Designing a nanobody against a Lutibacter DUF4252 protein

The target was a DUF4252 domain-containing protein from Lutibacter. Its binding site spread over helices and loops, with a hydrophobic patch of phenylalanine, leucine and proline residues bordered by charged and polar groups.

Target sequence: MKIVALFFLTIAFLTSNPTLDAVRKEFPNITSEAQADDFIAGLSNSNTAEAKGYIAAMNFMKSRFVGFPFTKLKYFKLGKNQLDEVIANNPKNLEMRYIRYLMQKQIPDFLGYHQNIDEDFKAIIAGFKKYDLATSLKIKIVSNMLLVDNLTETEKSELNKLKQNL

Starting nanobody: DVQLVESGGGSVQAGGSLRLSCAASGRTFSILGMAWFRQAPGKEREFVVAIYPSFGYTSYADSVKGRFTISVDNAKDTVYLQMNSLKPEDTAVYYCAASRGFSTRRSFIDYWGLGTQVTVSS

Here is the predicted structure of the unmutated complex.
Amino acid sequence: MKIVALFFLTIAFLTSNPTLDAVRKEFPNITSEAQADDFIAGLSNSNTAEAKGYIAAMNFMKSRFVGFPFTKLKYFKLGKNQLDEVIANNPKNLEMRYIRYLMQKQIPDFLGYHQNIDEDFKAIIAGFKKYDLATSLKIKIVSNMLLVDNLTETEKSELNKLKQNL
Amino acid sequence: DVQLVESGGGSVQAGGSLRLSCAASGRTFSILGMAWFRQAPGKEREFVVAIYPSFGYTSYADSVKGRFTISVDNAKDTVYLQMNSLKPEDTAVYYCAASRGFSTRRSFIDYWGLGTQVTVSS
Repeated sequence: MKIVALFFLTIAFLTSNPTLDAVRKEFPNITSEAQADDFIAGLSNSNTAEAKGYIAAMNFMKSRFVGFPFTKLKYFKLGKNQLDEVIANNPKNLEMRYIRYLMQKQIPDFLGYHQNIDEDFKAIIAGFKKYDLATSLKIKIVSNMLLVDNLTETEKSELNKLKQNL
Repeated sequence: DVQLVESGGGSVQAGGSLRLSCAASGRTFSILGMAWFRQAPGKEREFVVAIYPSFGYTSYADSVKGRFTISVDNAKDTVYLQMNSLKPEDTAVYYCAASRGFSTRRSFIDYWGLGTQVTVSS
């Protein structure tokens, strides 16, 4: 009984972070402030780089749903600072670099947050095939990057090649 | 919710000018950025220009820089696109677009107008 229970608990801990799994599925398609806040709450007790990075992503997305421009800017800056800290502390985490790439690639220049686009893109292209992440999630991530509508022809070609080789 | 109504489309000879208007109504206080997109037959809807009035910022696609000028009348919740030196490749349906967030990229647009036709003959 104890051996079976320990084995079952070990499997459950190894296979499940339901809030992280859910946010990975929905991002970047966040449709309300309440949805973003629910993800933040469910991730807040985790100390992983992934939990912190998706909290930062939810704060970026909240800027769409709050009412006033300077409150929107507050949430943008919060997301920026949280994400940059996560990546500085976890520079080999390619999933966090993917989140930063999506944000930096799609925002206007006046926000002053475009300096890591090439760095993060090159790291993903070079490392993602062997990166320790489920293949289905890696394909979803590269597919989300391919939906960016200001990709260069080179970026598009490299992302398509990566997707085919995952 | 927000409604966007374009006007000012029409036909013009190459080298001519047109001025498009986009009147916004409804819950416009939540709008952070406005943009114009265009769609030629058989092509994807492409970015033309964006404006963020609260931040005094504009951004133009390379293909229209120096020829197109975006402006806003905040009192009327109206955005204008002055199109000068028009070329046959500018022929498209022009769509007004609005975003509640910092991105005016196509997938982040919250509200679309119905579009107005611009035709530039050679």

Nothing was measured experimentally; all structures and binding effects were computational predictions. Residues are numbered sequentially along each chain, without an antibody numbering scheme.

In the starting model, the binder's CDR1 lay against target P69 and K72, and CDR2 covered target P69, P108 and F110. CDR3 reached both the hydrophobic patch and the target's polar R64, Q106 and D149. Each step made one or two changes to the template, meaning the best design so far.

The first step was R100W in CDR3. The arginine rested against target R64 and F65, placing two positive charges close together, and made a backbone hydrogen bond to target K72. Predicted affinity diminished relative to the template, and the change was dropped. Tryptophan kept the F65 contact and the hydrogen bond but no longer touched R64. Binder F102 also traded target S63 for P108. Relieving the apparent repulsion seemingly did not make up for the altered packing.

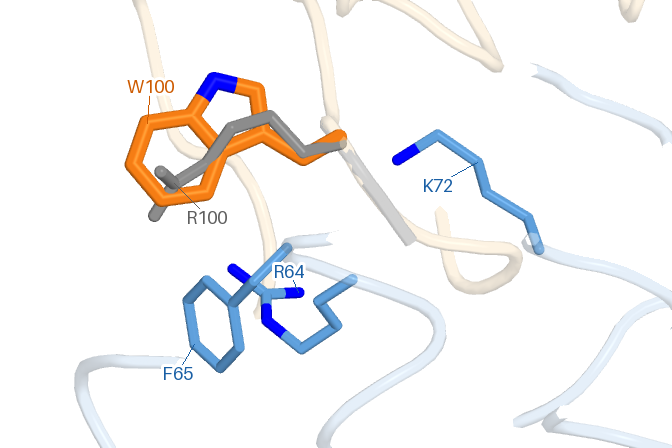
R100W beside target R64, F65 and K72, with the old side chain gray, the new one orange and target residues blue. Each close-up shows one of several predicted models, with close polar atoms joined by dashes; the text counts only contacts that most of the models share.

The next step altered the binder by S30N in CDR1 and Y57R in CDR2. S30 had a backbone hydrogen bond to target K72, and Y57 lay on target P108 and F110. The predicted grip tightened, and this design became the template. N30 hydrogen-bonded to K72, while R57 kept only the F110 contact. Farther away, binder F108 gained packing and a backbone hydrogen bond with target R64. The benefit may have been partly indirect, and it could not be assigned to either change alone.

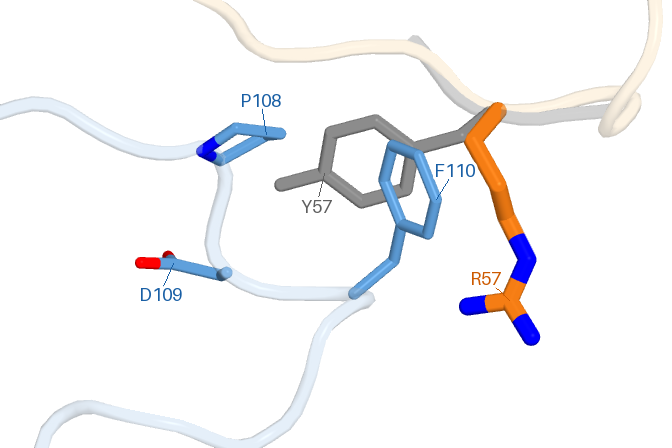
Y57R with target P108, D109 and F110.

Y52I in CDR2 was then paired with F102I in CDR3. Y52 touched target P108 and F110, while F102 sat among target S63, K72, L73, F76, P108, F110 and L111. Introducing the pair brought a steep decline in predicted binding, and the template stood. The variant could not be placed reliably on the target, so its contacts were unknown. Isoleucine is hydrophobic, but its smaller, branched shape probably could not replace an aromatic ring at one or both positions.

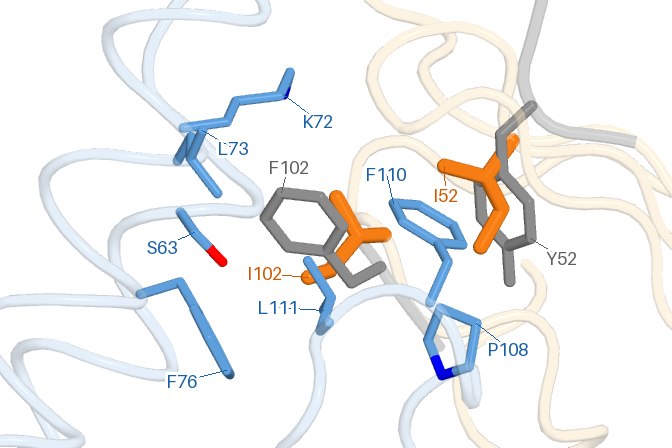
F102I and Y52I, overlaid on the earlier pose, with target S63, K72, L73, F76, P108, F110 and L111.

Another step combined R106I and D110M in CDR3. R106 lay against target D149 and made a backbone hydrogen bond to it, and D110 formed a salt bridge with target R64. Under these changes, modelled binding was far worse, and both were discarded. No dependable bound arrangement emerged. Methionine cannot form the salt bridge, and isoleucine offers no positive charge near D149, so lost charge pairing was a plausible cause.

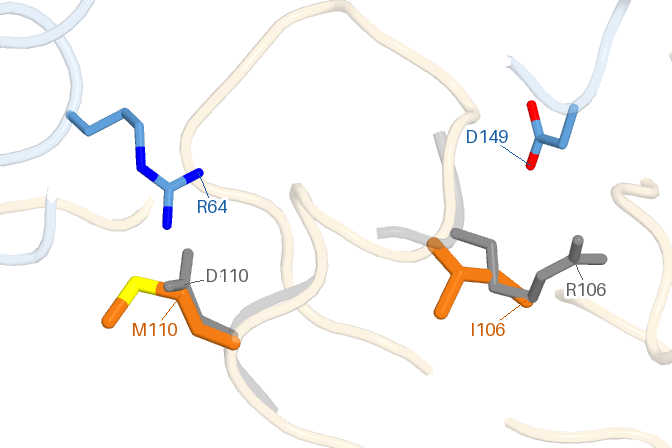
R106I and D110M, overlaid on the earlier pose, with target R64 and D149.

Next came R57Y with S103T. Binder R57 touched target F110, and S103 in CDR3 hydrogen-bonded to the backbone of target Q106. Computationally, this variant bound less favorably than the template, which was kept. Threonine preserved the hydrogen bond and tyrosine regained target P108, but binder F108 lost its packing and backbone bond with target R64. Those contacts had arrived together with R57, which hinted that position 57 mattered, although threonine's extra methyl group could also have carried a cost.

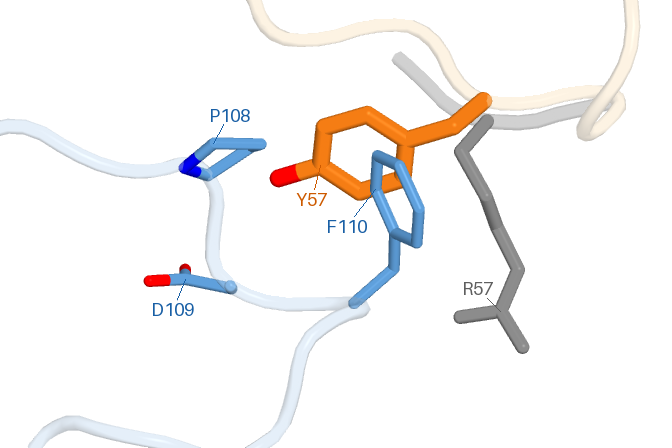
R57Y with target P108, D109 and F110.

F108W in CDR3 was tried alone. The phenylalanine lay against target R64 and Q106 and had a backbone hydrogen bond to R64. Applied to this template, the change was predicted to be detrimental, and it was set aside. Tryptophan touched both residues, extended to target P28 and M61, and hydrogen-bonded to Q106, but the backbone bond to R64 disappeared. In this setting, fitting the larger ring may have cost more than its added contacts returned.

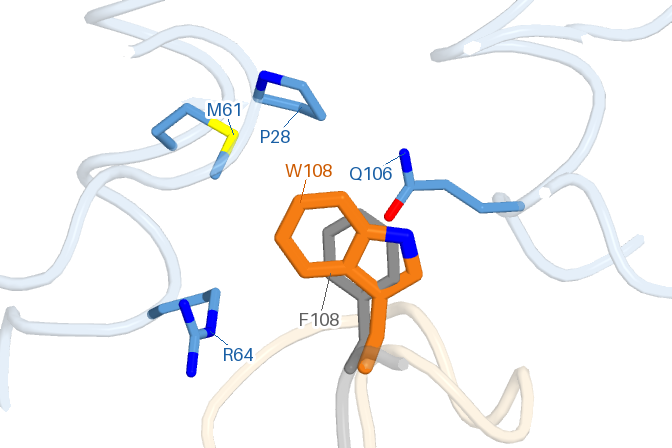
F108W with target P28, M61, R64 and Q106.

The following step joined R57L to R100Y. R57 rested on target F110, while R100 sat near target R64, touched F65 and made its backbone bond to K72. Predicted affinity fell sharply, leaving the template in place. Leucine still touched F110, but tyrosine retained only the backbone bond. Binder F55 and F102 both lost target F110, and binder R105 lost its salt bridge to target D149. The disturbance thus seemed to spread across the interface, though neither change could be singled out.

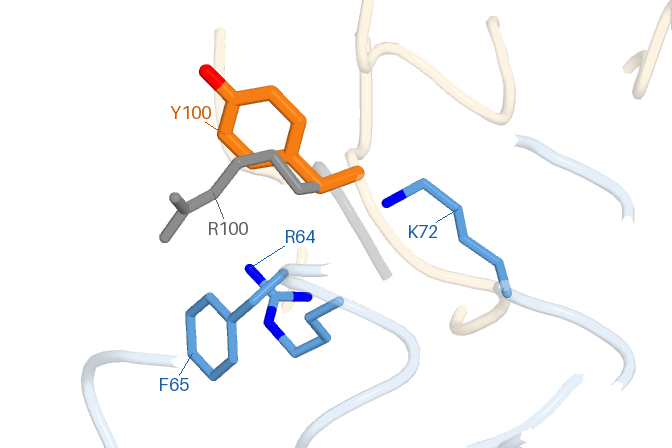
R100Y with target R64, F65 and K72.

The binder was next altered by Y52I and F55L, both in CDR2. Y52 covered target P108 and F110, and F55 met target P69, L73 and F110. The computed grip loosened greatly, and neither change was kept. The model gave no trustworthy placement from which to read contacts. The two rings had shared target F110, and smaller aliphatic side chains probably covered that surface poorly.

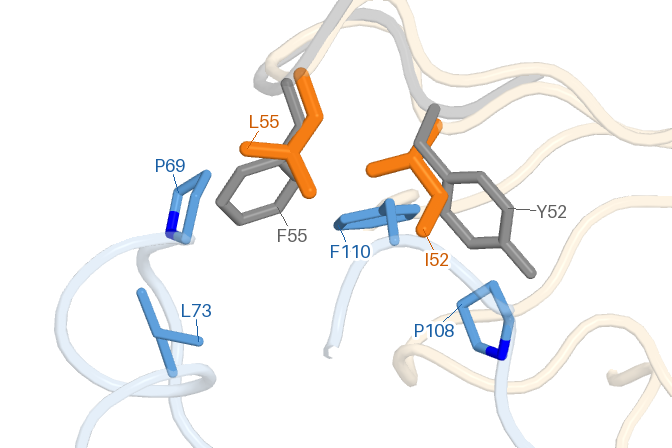
F55L and Y52I, overlaid on the earlier pose, with target P69, L73, P108 and F110.

L32I in CDR1 was then combined with R100L. L32 leaned on target P69 and K72, and R100 had its contacts with target F65 and K72, close to R64. Introducing them produced a large decline in predicted binding, so the template stayed. Again the bound arrangement was uncertain. Branching nearer the backbone may have spoiled the fit at position 32, or leucine may have been a poor substitute for R100, as tryptophan had been.

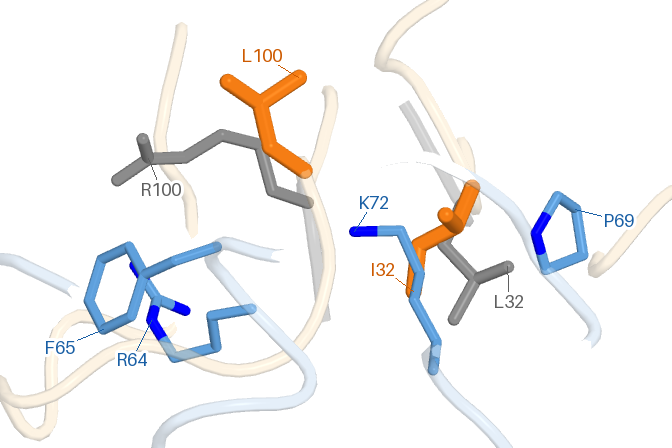
R100L and L32I, overlaid on the earlier pose, with target R64, F65, P69 and K72.

Then came L32F with Y52V. The leucine touched target P69 and K72, and the tyrosine touched target P108 and F110. Under this pair, expected binding was much worse, and it was rejected. No reliable complex was obtained. Phenylalanine might have crowded its neighbors while valine left a gap. Every variant lacking Y52 had fared badly, but each carried a second change, so the case for tyrosine remained circumstantial.

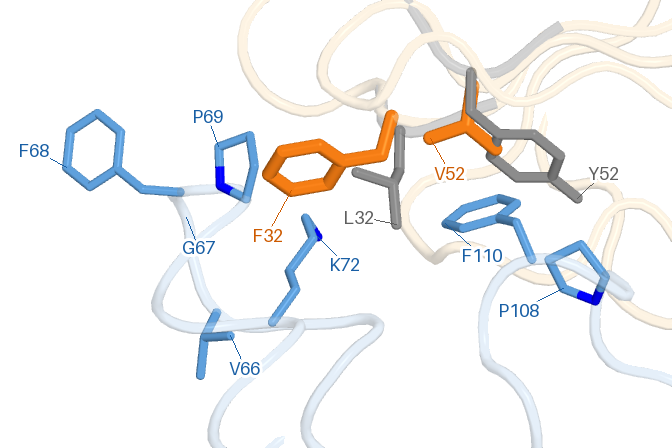
L32F and Y52V, overlaid on the earlier pose, with target V66, G67, F68, P69, K72, P108 and F110.

The next step made M34R in CDR1 and S107R in CDR3. M34 had no consistent contact with the target, and S107 only grazed target Q106. Computationally, the variant bound more favorably than the template and replaced it. R107 formed a hydrogen bond to target N29, R34 still made no lasting contact, and binder F108 stopped packing against target R64. Arginine's long reach to a new polar partner was the most visible explanation, although an indirect contribution from R34 remained possible.

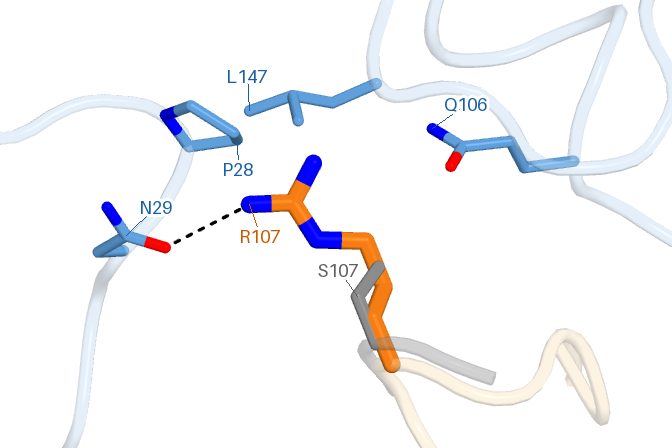
S107R with target P28, N29, Q106 and L147.

R57Y and R107S then restored two starting residues. R57 lay on target F110, and R107 hydrogen-bonded to target N29. Applied together, the changes were predicted to harm binding, so both arginines stayed. Tyrosine touched target P108 and F110, whereas serine lost N29 and merely brushed target Q106 and D149. This fitted a useful role for the N29 bond without isolating it, since R57Y had also appeared in an earlier setback.

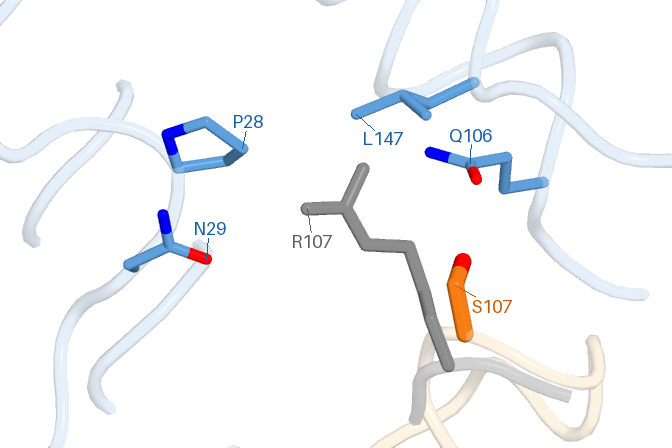
R107S with target P28, N29, Q106 and L147.

F108W was next made in the template carrying R34 and R107, where the phenylalanine touched only target Q106. Predicted affinity improved, and the variant became the template. Tryptophan lay against target P28, M61 and R64, hydrogen-bonded to Q106 and made a backbone hydrogen bond to R64. Earlier, the same change had lost that backbone bond; here it gained it. The neighboring R107 may have helped the loop seat the larger ring, though R34 also distinguished the two templates. A change's value could therefore reverse with its surroundings.

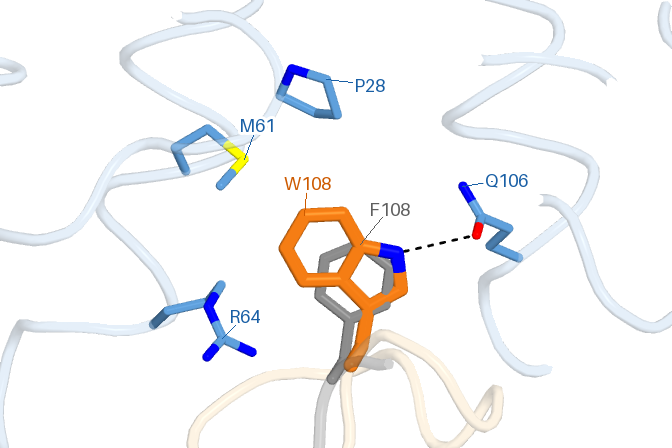
F108W with target P28, M61, R64 and Q106.

The binder was then altered by S54K in CDR2, where serine sat against target P69. Its modelled grip loosened, and serine was retained. Lysine still touched P69, and binder F102 gained contact with target P108, so the contacts did not explain the decline.

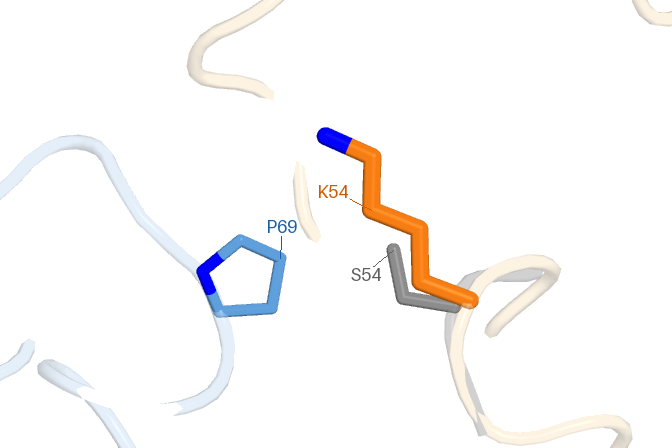
S54K with target P69.

N30D followed. In this template the asparagine made only glancing contact with target V66, G67 and K72. Introducing aspartate gave essentially no shift in predicted binding, and the template kept N30. D30 skimmed G67 and K72 without forming a salt bridge to the lysine. The position was probably too loosely engaged for the added charge to matter.

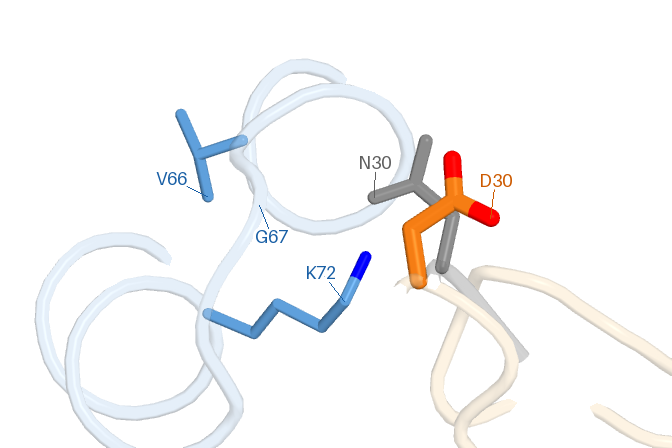
N30D with target V66, G67 and K72.

G101A and F102L were made together in CDR3. G101 lightly touched target R64, while F102 nestled among target K72, L73, F76, F110 and L111. Under these changes, predicted binding was worse, and the template stood. Alanine pressed against R64, but leucine lost L73 and F110. Binder W108 gained packing with target Q106 while losing target P28 and its backbone bond to R64. Leucine probably filled the hydrophobic patch less completely, and the added methyl group at 101 may also have displaced W108.

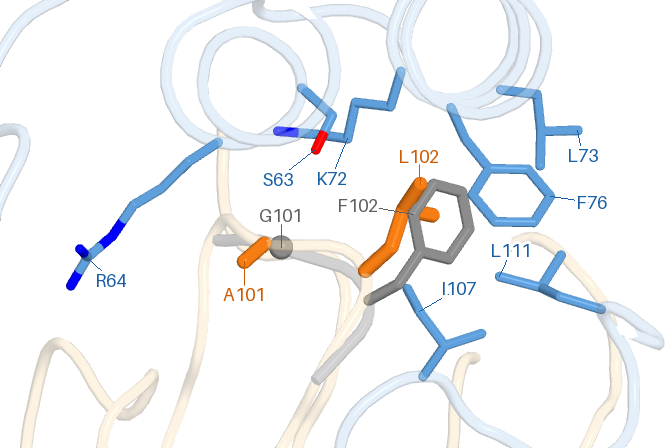
F102L and G101A with target S63, R64, K72, L73, F76, I107 and L111.

The best design overall carried S30N, M34R, Y57R, S107R and F108W. It was predicted to bind far better than the starting nanobody, and its interface was modelled with confidence.

Final nanobody: DVQLVESGGGSVQAGGSLRLSCAASGRTFNILGRAWFRQAPGKEREFVVAIYPSFGRTSYADSVKGRFTISVDNAKDTVYLQMNSLKPEDTAVYYCAASRGFSTRRRWIDYWGLGTQVTVSS

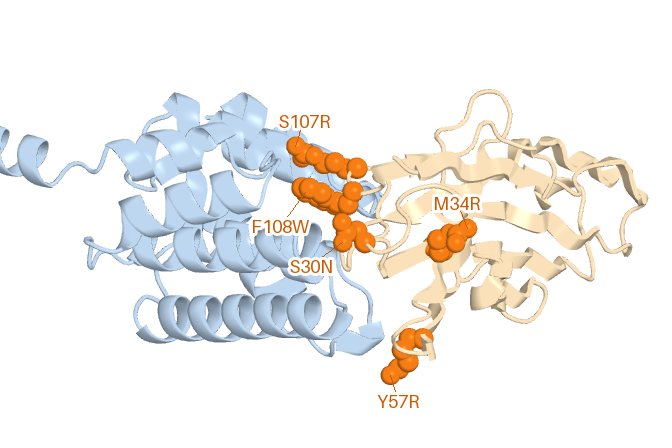
The final complex, with the target pale blue, the binder pale orange and side chains that differ from the start as orange spheres.

The predictions favored a binder that covered the target's hydrophobic patch with aromatic rings: Y52 on target P108 and F110, F55 on target P69, L73 and F110, and F102 among target L73, F76, F110 and L111. Beside them, they favored leucine at binder position 32 and a small serine at 54, both against target P69, with arginine at 57. Binder position 30 accepted asparagine or aspartate, and the role of R34 remained unresolved.

Along the polar border, the favored design paired binder D110 with target R64, binder R105 and R106 with target D149, binder S103 with the backbone of target Q106, and binder R107 with target N29. Tryptophan at 108 reached target P28 and M61, but helped only in the template with R34 and R107. The predictions argued against trading the central rings for aliphatic side chains, stripping charges from CDR3, placing lysine at 54, or replacing R100 with a hydrophobic or aromatic residue despite the like charge beside it. Much of this evidence came from paired changes, so it supported the overall pattern more firmly than the need for any single residue.